# Recognising a helical surface on a DUF5375 family protein

A surface that mixes hydrocarbon side chains with carboxylates poses a double problem: a partner must cover the nonpolar parts without stripping water from charges it cannot pair. The target, a DUF5375 family protein from Pseudomonadota, offered such a surface to an 83-residue minibinder with three helices.

Target sequence: MNINNQSCIPLEVRTAVYRRAVAQAYLDNCRETGITLNCNLSELEIAIALELEGAHVREHGTATGMEIACAMLGDMVQPTLLTDKPRLTVLGHIIMGELCQCATAATPTTTLH

Starting binder: MSELEKMLKKRKKIYKKFFKRGGFFGKKPSKLSLLSDKQFDKVMDIMMKILEIDHKTGDEEEMKKYAKEFQKLLNKFLKEQLQ

The two are predicted to dock like this:
């Protein structure tokens, strides 16, 4: 079940669920593939909020931007209803790889210790 | 046009705008920005098919099949652009 389609769940809650699932799936993928990250789960969630969600908010305004960001985050993980462990979709791999390259190269330190 | 079809068209436009404008607003171009518009539309149609399946049935095996096709086609097109 895709929780983006459950209108009774507040947008902030839906977004946080997907953000954590994406961050966790990416950390697990990095461990499995030998990629070293210098951040924990919470720091990765902050990076997603600042970079991915912030990009949509800047483009579309807060309300519309957060709706779009939530939808994109949901598309970045495989359905969690059928598994206990979220895994990235192809979209998730692309976006998280680009996010982490950007965070590592451009703004190295103050938000992603 | 059904509500699902409207959603899929909107998603495709959102992703095209996001990726073709350099991903995170020009910090680093997405590798998807290297594709021609025709190539981009082809790979994104597969992504929209995956979303359609997720919305209608949630059949993970069918979604995995199209995810493999997406990656295969994307790799082919990226190789063509780098040659």
């Amino acid at each position: 079940m895709n929780i983006n389609n459950q209108s009774c769940i507040p947008l902030e809650v839906r977004t946080a669920v997907y953000r954590r699932a994406v961050a966790q799936a990416y950390l697990d993928n990095c461990r499995e593939t030998g990629i070293t990250l210098n951040c924990n789960l919470s720091e990765l969630e902050i990076a997603i909020a600042l970079e991915l969600e912030g990009a949509h908010v800047r483009e579309h305004g807060t309300a519309t931007g957060m709706e779009i960001a939530c939808a994109m985050l949901g598309d970045m993980v495989q359905p969690t209803l059928l598994t206990d462990k979220p895994r990235l979709t192809v979209l998730g791999h692309i976006i998280m790889g680009e996010l982490c390259q950007c965070a590592t190269a451009a703004t190295p330190t103050t938000t992603l210790h | 046009m059904s509500e699902l079809e409207k959603m899929l068209k909107k998603r495709k436009k959102i992703y095209k705008k996001f990726f073709k404008r350099g991903g995170f607003f020009g910090k680093k171009p997405s590798k998807l920005s290297l594709l021609s518009d025709k190539q981009f539309d082809k790979v994104m149609d597969i992504m929209m098919k995956i979303l359609e399946i997720d919305h209608k049935t949630g059949d993970e095996e069918e979604m995995k099949k199209y995810a493999k096709e997406f990656q295969k086609l994307l790799n082919k097109f990226l190789k063509e652009q780098l040659q």

All structures and binding outcomes here came from computational prediction, not from measurement. Each trial made several swaps in the parent, the best design so far, so no outcome can be assigned to one swap. Residues belong to the binder unless labelled as the target's.

## Contacts along the helices

Trial 1 combined I14→L, L32→I, D54→T and H55→N, and was a poorer predicted binder. I14 had rested on target I68, L32 on target I94 and D54 on target P79, while H55 had no stable partner. The variant could not be placed reliably; even exchanging leucine and isoleucine moves a branch point, which may have disturbed the fit.

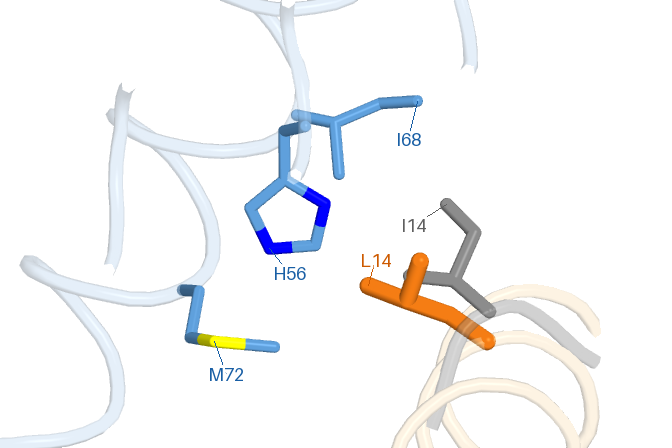
I14→L near target H56, I68 and M72, with the old side chain gray, the new one orange and target residues blue. The close-ups each come from a single predicted structure, whose polar contacts are dashed; the text goes by what most predictions agree on, which may be fewer bonds.

With L51→Q, A67→S and F70→M in trial 2, the modelled interface deteriorated sharply. L51 had lain against target D75, F70 had covered target V90 and I94, and A67 had grazed that valine. Added polarity and a missing ring probably suited this nonpolar patch badly, though the new contacts were uncertain.

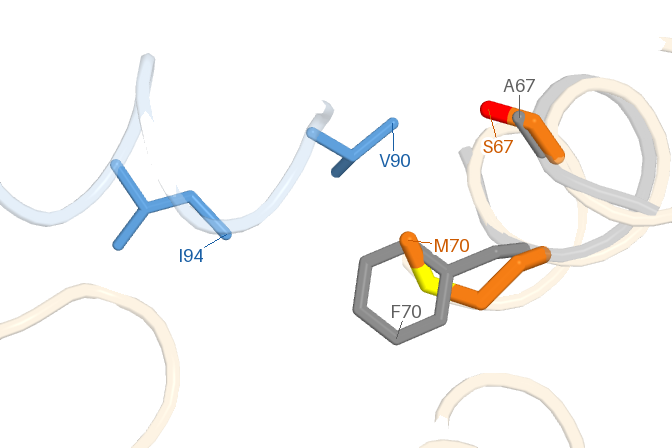
F70→M and A67→S overlaid near target V90 and I94.

Trial 3, I14→S, Y15→T and K17→P, brought a large predicted loss. Besides the I14 contact, the parent had Y15 against target M72 and L91 and hydrogen-bonded to target D75, and K17 in a salt bridge with target E59. No dependable arrangement replaced these. Shorter side chains probably lacked the reach, and proline tends to break helices.

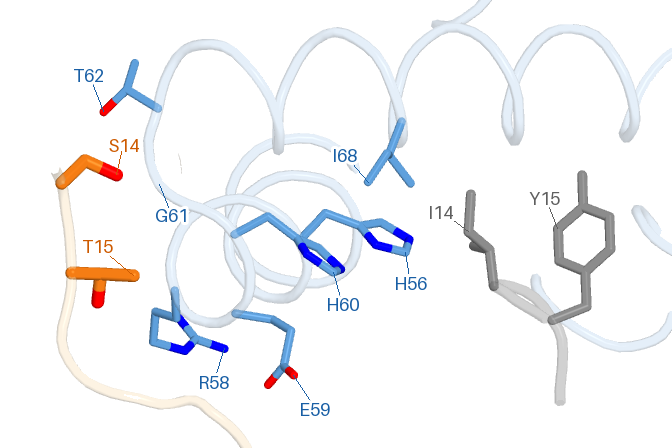
Y15→T and I14→S overlaid near target H56, E59 and I68.

## The loops and their neighbours

Trial 4 introduced K31→I, H55→I and E60→S, giving a poorer predicted binder. Residue 31 kept its hydrogen bond to target E98, which used the backbone, and positions 55 and 60 still had no steady partners. R21 took over from K17 in packing against target E59. These small differences did not explain the outcome.

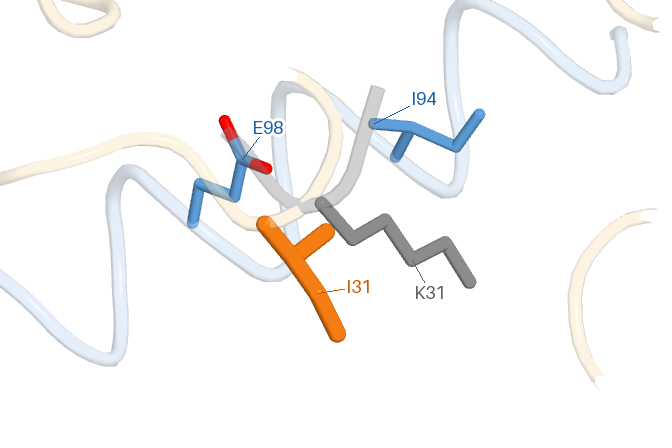
K31→I beside target I94 and E98.

In trial 5, F19→L, R21→I and F25→A produced a large predicted loss. F19 had covered target L91, I94 and I95, R21 had paired with target E59, and F25 had only brushed target R58. The variant's position was unresolved, perhaps because aromatic surface and a complementary charge disappeared together.

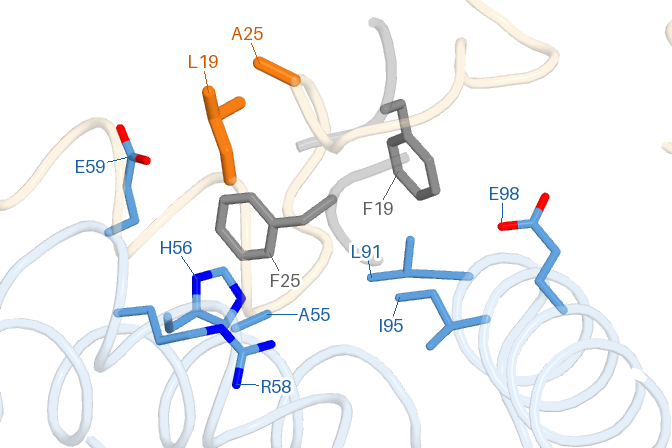
F19→L and F25→A overlaid near target R58, L91 and I95.

Trial 6 made F19→L, F24→V, L32→E and M63→F, and the modelled interface deteriorated greatly. F24 had sat among target E51, L52, E98 and L99, whereas M63 had no regular contact. No credible pose emerged. Shrinking both rings while putting a carboxylate where L32 had met target I94 plausibly weakened the nonpolar fit.

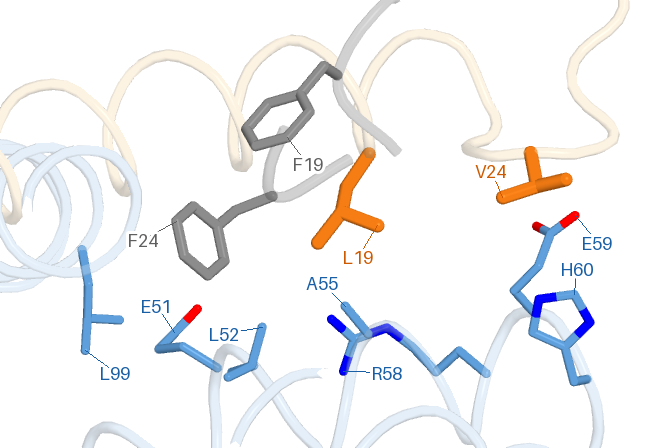
F24→V and F19→L overlaid near target E51, L52 and L99.

Trial 7 made F24→K, G58→E, M63→Q and Q71→I, and the modelled interface improved greatly. K24 gave up the contacts of F24, and positions 58 and 63 remained unengaged, but I71 packed on target L112, where glutamine had made no lasting contact.

The binder also shifted. R11 gained packing on target D75, L51 reached target L91, and the G26 backbone hydrogen-bonded to target E51. F19 left target L91 and I94, and F70 left target V90. F25 now lay against target E98, L99 and C102, partly replacing F24. The new leucine contact and this reseating may both have helped. All four swaps were carried forward into the new parent.

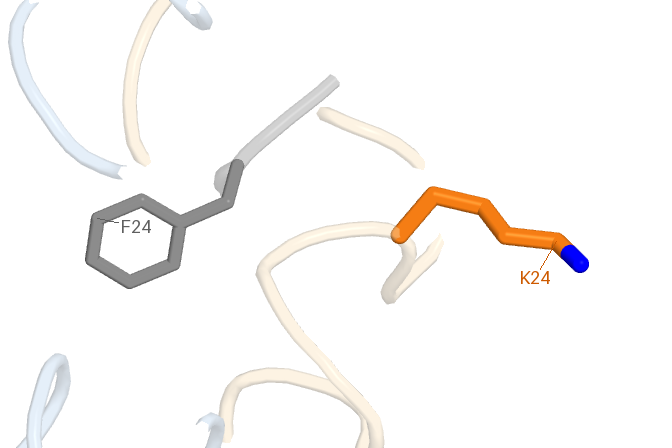
F24→K, with the old binder laid onto the new pose.

## The first helix and its flanking contacts

R11→S, L32→F and I50→L, in trial 8, gave a much poorer predicted binder. R11 had lain along target A71 and formed a salt bridge with target D75, I50 had packed on target V90 and L91, and L32 had skimmed target E98. The new complex was ill defined; serine's lack of charge and reach was one plausible cause.

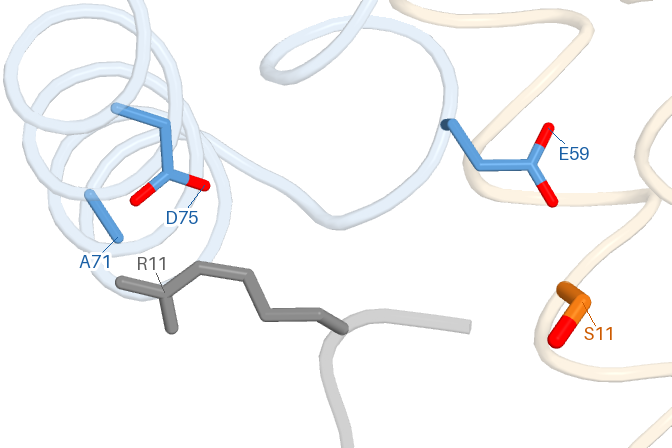
R11→S overlaid near target A71 and D75.

Trial 9 combined R11→E, K17→H and F18→V, for a large predicted loss. F18 had nestled among target L52, A55, H56 and M72, with R11 and K17 paired to acids on either side. Although the variant's contacts were uncertain, valine would fill less of that space, and glutamate would be expected to repel target D75.

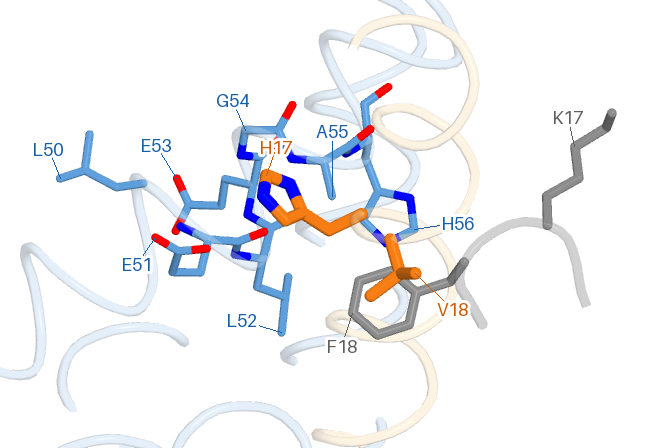
F18→V and K17→H overlaid near target L52, A55 and H56.

After I14→F, K27→L and S30→K in trial 10, the modelled interface deteriorated severely. I14 had touched target I68, S30 had hydrogen-bonded to target E98, and K27 had bonded backbone to backbone with target C102. No clear pose remained. The ring may have fitted poorly, and a lysine offered near an acid did not rescue the combination.

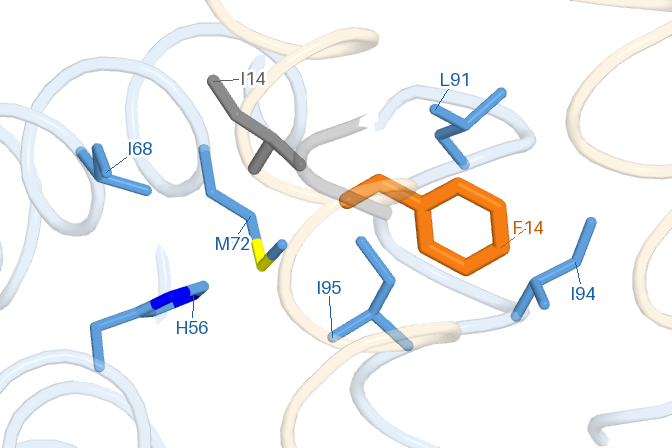
I14→F overlaid near target H56, I68 and M72.

Trial 11 carried F18→I, S30→H, F70→M and N75→R, and was a far poorer predicted binder. The swaps altered the F18 pocket, the S30 hydrogen bond and the F70 contact with target I94; N75 had been uninvolved. The variant docked without confidence, suggesting that nonpolar character alone might not substitute for flat rings.

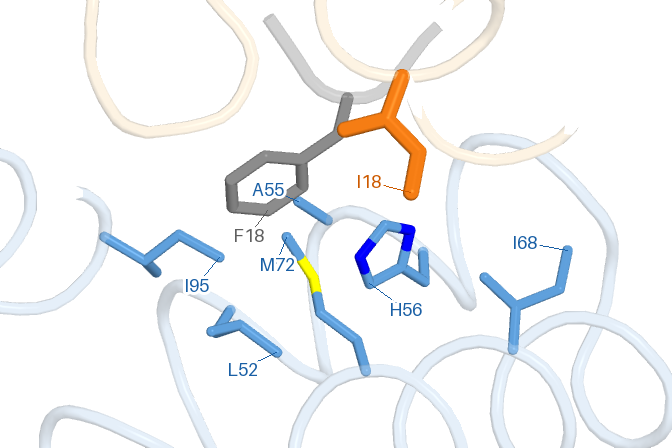
F18→I among target L52, A55, H56 and M72.

A large predicted loss followed F18→L, F19→H and L51→N in trial 12. In the parent, F19 had leaned on target E98 and L51 on target D75 and L91. The variant could not be located with confidence. Asparagine probably suited the target leucine poorly, and every aliphatic replacement of F18 had now accompanied a loss.

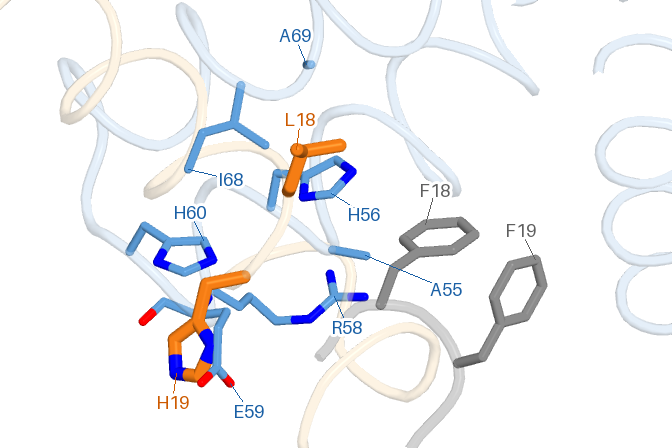
F18→L and F19→H overlaid near target A55, H56 and I68.

Trial 13 introduced Y15→L, K17→Y, L32→K and I50→Y, and the modelled interface deteriorated markedly. Y15 had packed on target M72, L91 and I95 while hydrogen-bonding to target D75, a double role that leucine cannot play. The K17 charge, the light L32 contact and the I50 packing were altered too, and no reliable pose showed which mattered most.

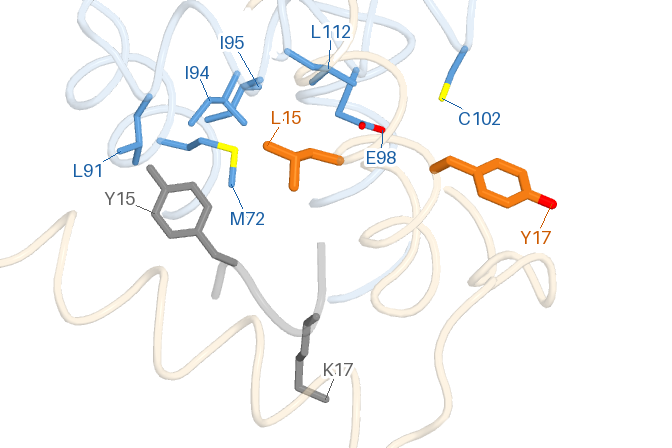
Y15→L and K17→Y overlaid near target M72, L91 and I95.

In trial 14, K17→R, R21→E and F70→D made a much poorer predicted binder. R21 had packed on target A55 and hydrogen-bonded to its backbone, close to the like charge of target R58. The new contacts were undetermined. Arginine preserved the charge at 17, but glutamate could not donate that bond, and aspartate against target I94 would probably be costly to dehydrate.

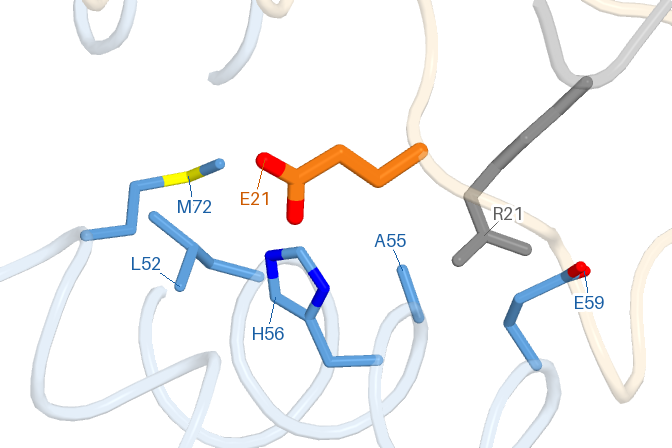
R21→E overlaid near target A55, H56 and E59.

Trial 15, R11→T, I14→L and F25→R, resulted in a large predicted loss, with no trustworthy pose. Threonine could not reproduce the salt bridge to target D75, and leucine reshaped the contact with target I68. Arginine might have complemented target E98, but probably matched target L99 and C102 less well than F25 had.

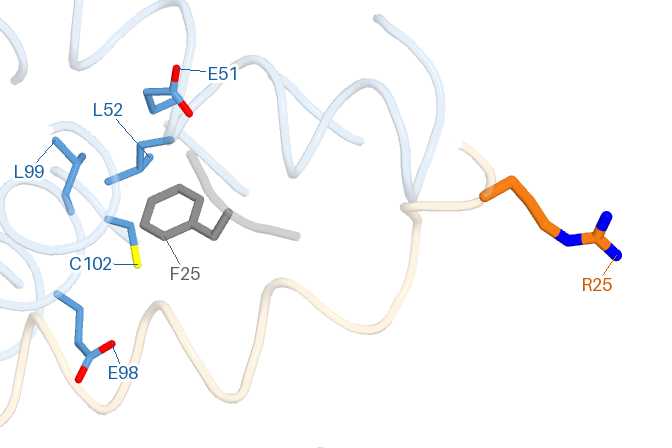
F25→R overlaid near target E98, L99 and C102.

With Y15→D, K28→L and I71→T, trial 16 was a far poorer predicted binder. The K28 backbone had hydrogen-bonded to that of target C102, and I71 had covered target L112. The variant's placement was doubtful. Threonine offered less nonpolar surface, and aspartate presumably set a negative charge beside target D75, where tyrosine had donated a hydrogen bond.

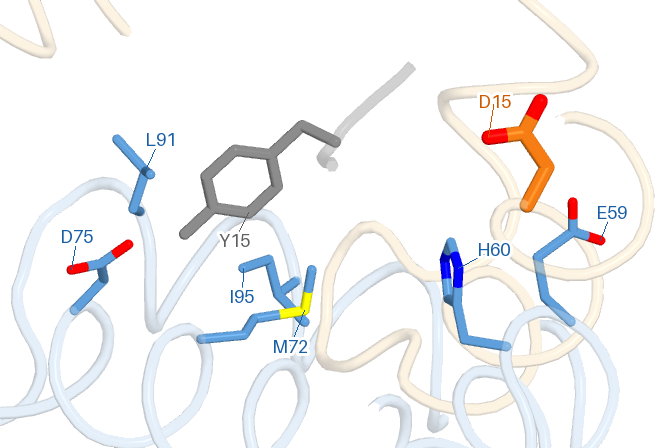
Y15→D overlaid near target M72, D75 and L91.

## The rim of the site

Trial 17 combined K17→S, V43→L and L74→R, for a large predicted gain. S17 hydrogen-bonded to target E59 in place of the lysine salt bridge, and position 43 remained out of steady contact. L74 had had no stable partner, but R74 packed on target E98, formed a salt bridge with it and hydrogen-bonded to target Q101.

The pose moved again: F18 reached target L99, and F25 reached target A47 and I48. Hydrogen bonds from G26 to target E51, and from S30 and K31 to target E98, were lost. Arginine's long, charged side chain and the wider aromatic packing plausibly outweighed them. The variant became the parent, with all three swaps retained.

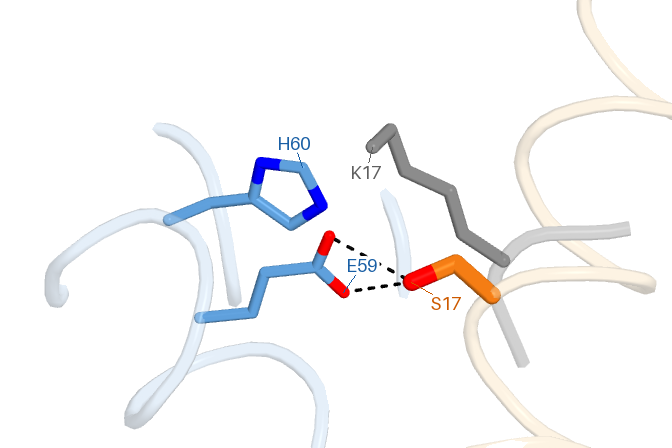
K17→S beside target E59 and H60.

Trial 18 made K24→L, L32→P and E60→D, and the modelled interface deteriorated steeply. In this parent, K24 had touched target C102 and L32 target E98, while E60 had hydrogen-bonded to target Q78 and paired with target R87. No convincing pose was found. Aspartate may have been too short, or proline may have constrained the loop.

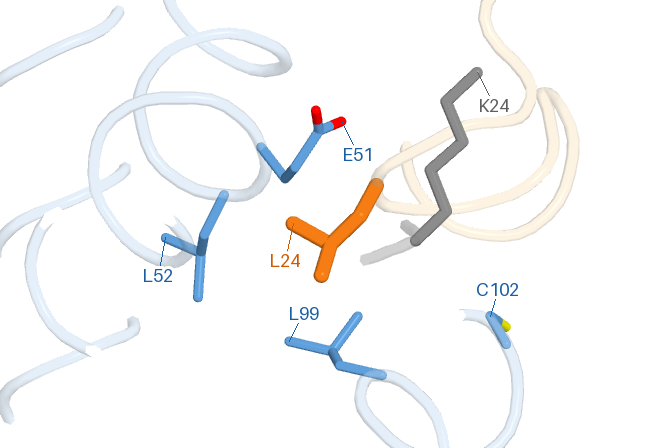
K24→L overlaid near target L99 and C102.

K28→Y, A67→I, I71→V and R74→N, in trial 19, gave a much poorer predicted binder. Y28 packed on target C102, which lysine had only grazed, but N74 kept none of the arginine's contacts and V71 scarcely reached target L112. A67 had fitted against target I94 and L112, whereas I67 met target V90. As the binder shifted, F19 gained target I94, but F18 lost target L99 and F25 lost target I48 and M96. Extra bulk at 67 and shorter reach at 71 and 74 may together have unseated the helix.

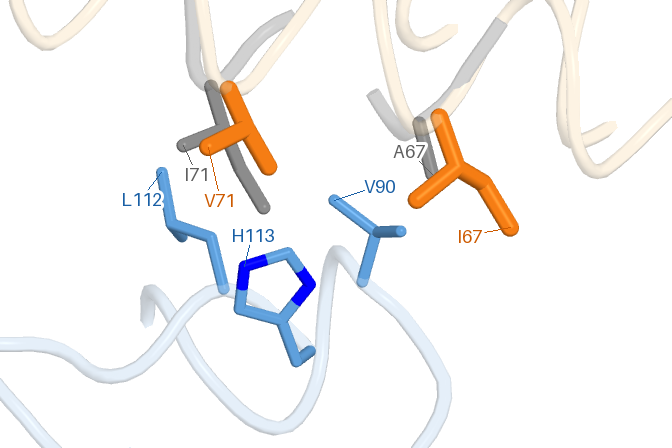
A67→I and I71→V near target V90, L112 and H113, with the old binder laid onto the new pose.

## What the site asks of a binder

The best design came from trial 17 and also carried the swaps of trial 7. It was a far better predicted binder than the start, with a confidently modelled interface.

Final binder: MSELEKMLKKRKKIYKSFFKRGGKFGKKPSKLSLLSDKQFDKLMDIMMKILEIDHKTEDEEEQKKYAKEFIKLRNKFLKEQLQ

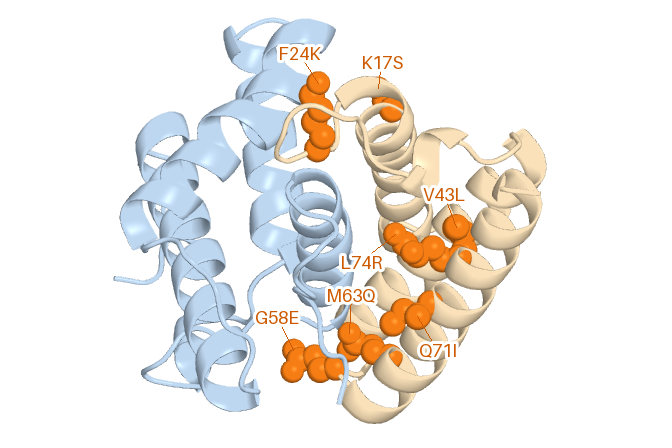
The final complex, with the target pale blue, the binder pale orange and side chains that differ from the start as orange spheres.

The predictions favored an aromatic centre: Y15 packing beside target M72 and donating a hydrogen bond to target D75, F18 against target L52, H56 and M72, F19 on target I95, and F25 among target A47, I48, M96 and L99. Around it, they favored nonpolar contacts from I14 to target I68, from M47, I50 and L51 to target L91, from F70 to target I94, and from a small A67 and a larger I71 to target L112.

At the edges, the preferred design paired long charged side chains with their opposites: R11 with target D75, R21 with target E59, R74 with target E98, and E60 with target R87. Position 17 could be a small hydrogen-bonding residue, and position 24 did not need a ring once F25 was engaged.

With the caution that no swap was tested alone, the predictions argued against replacing the central rings, shortening the paired charges, introducing proline at contact positions, and placing carboxylates against the target's acids or its nonpolar patch.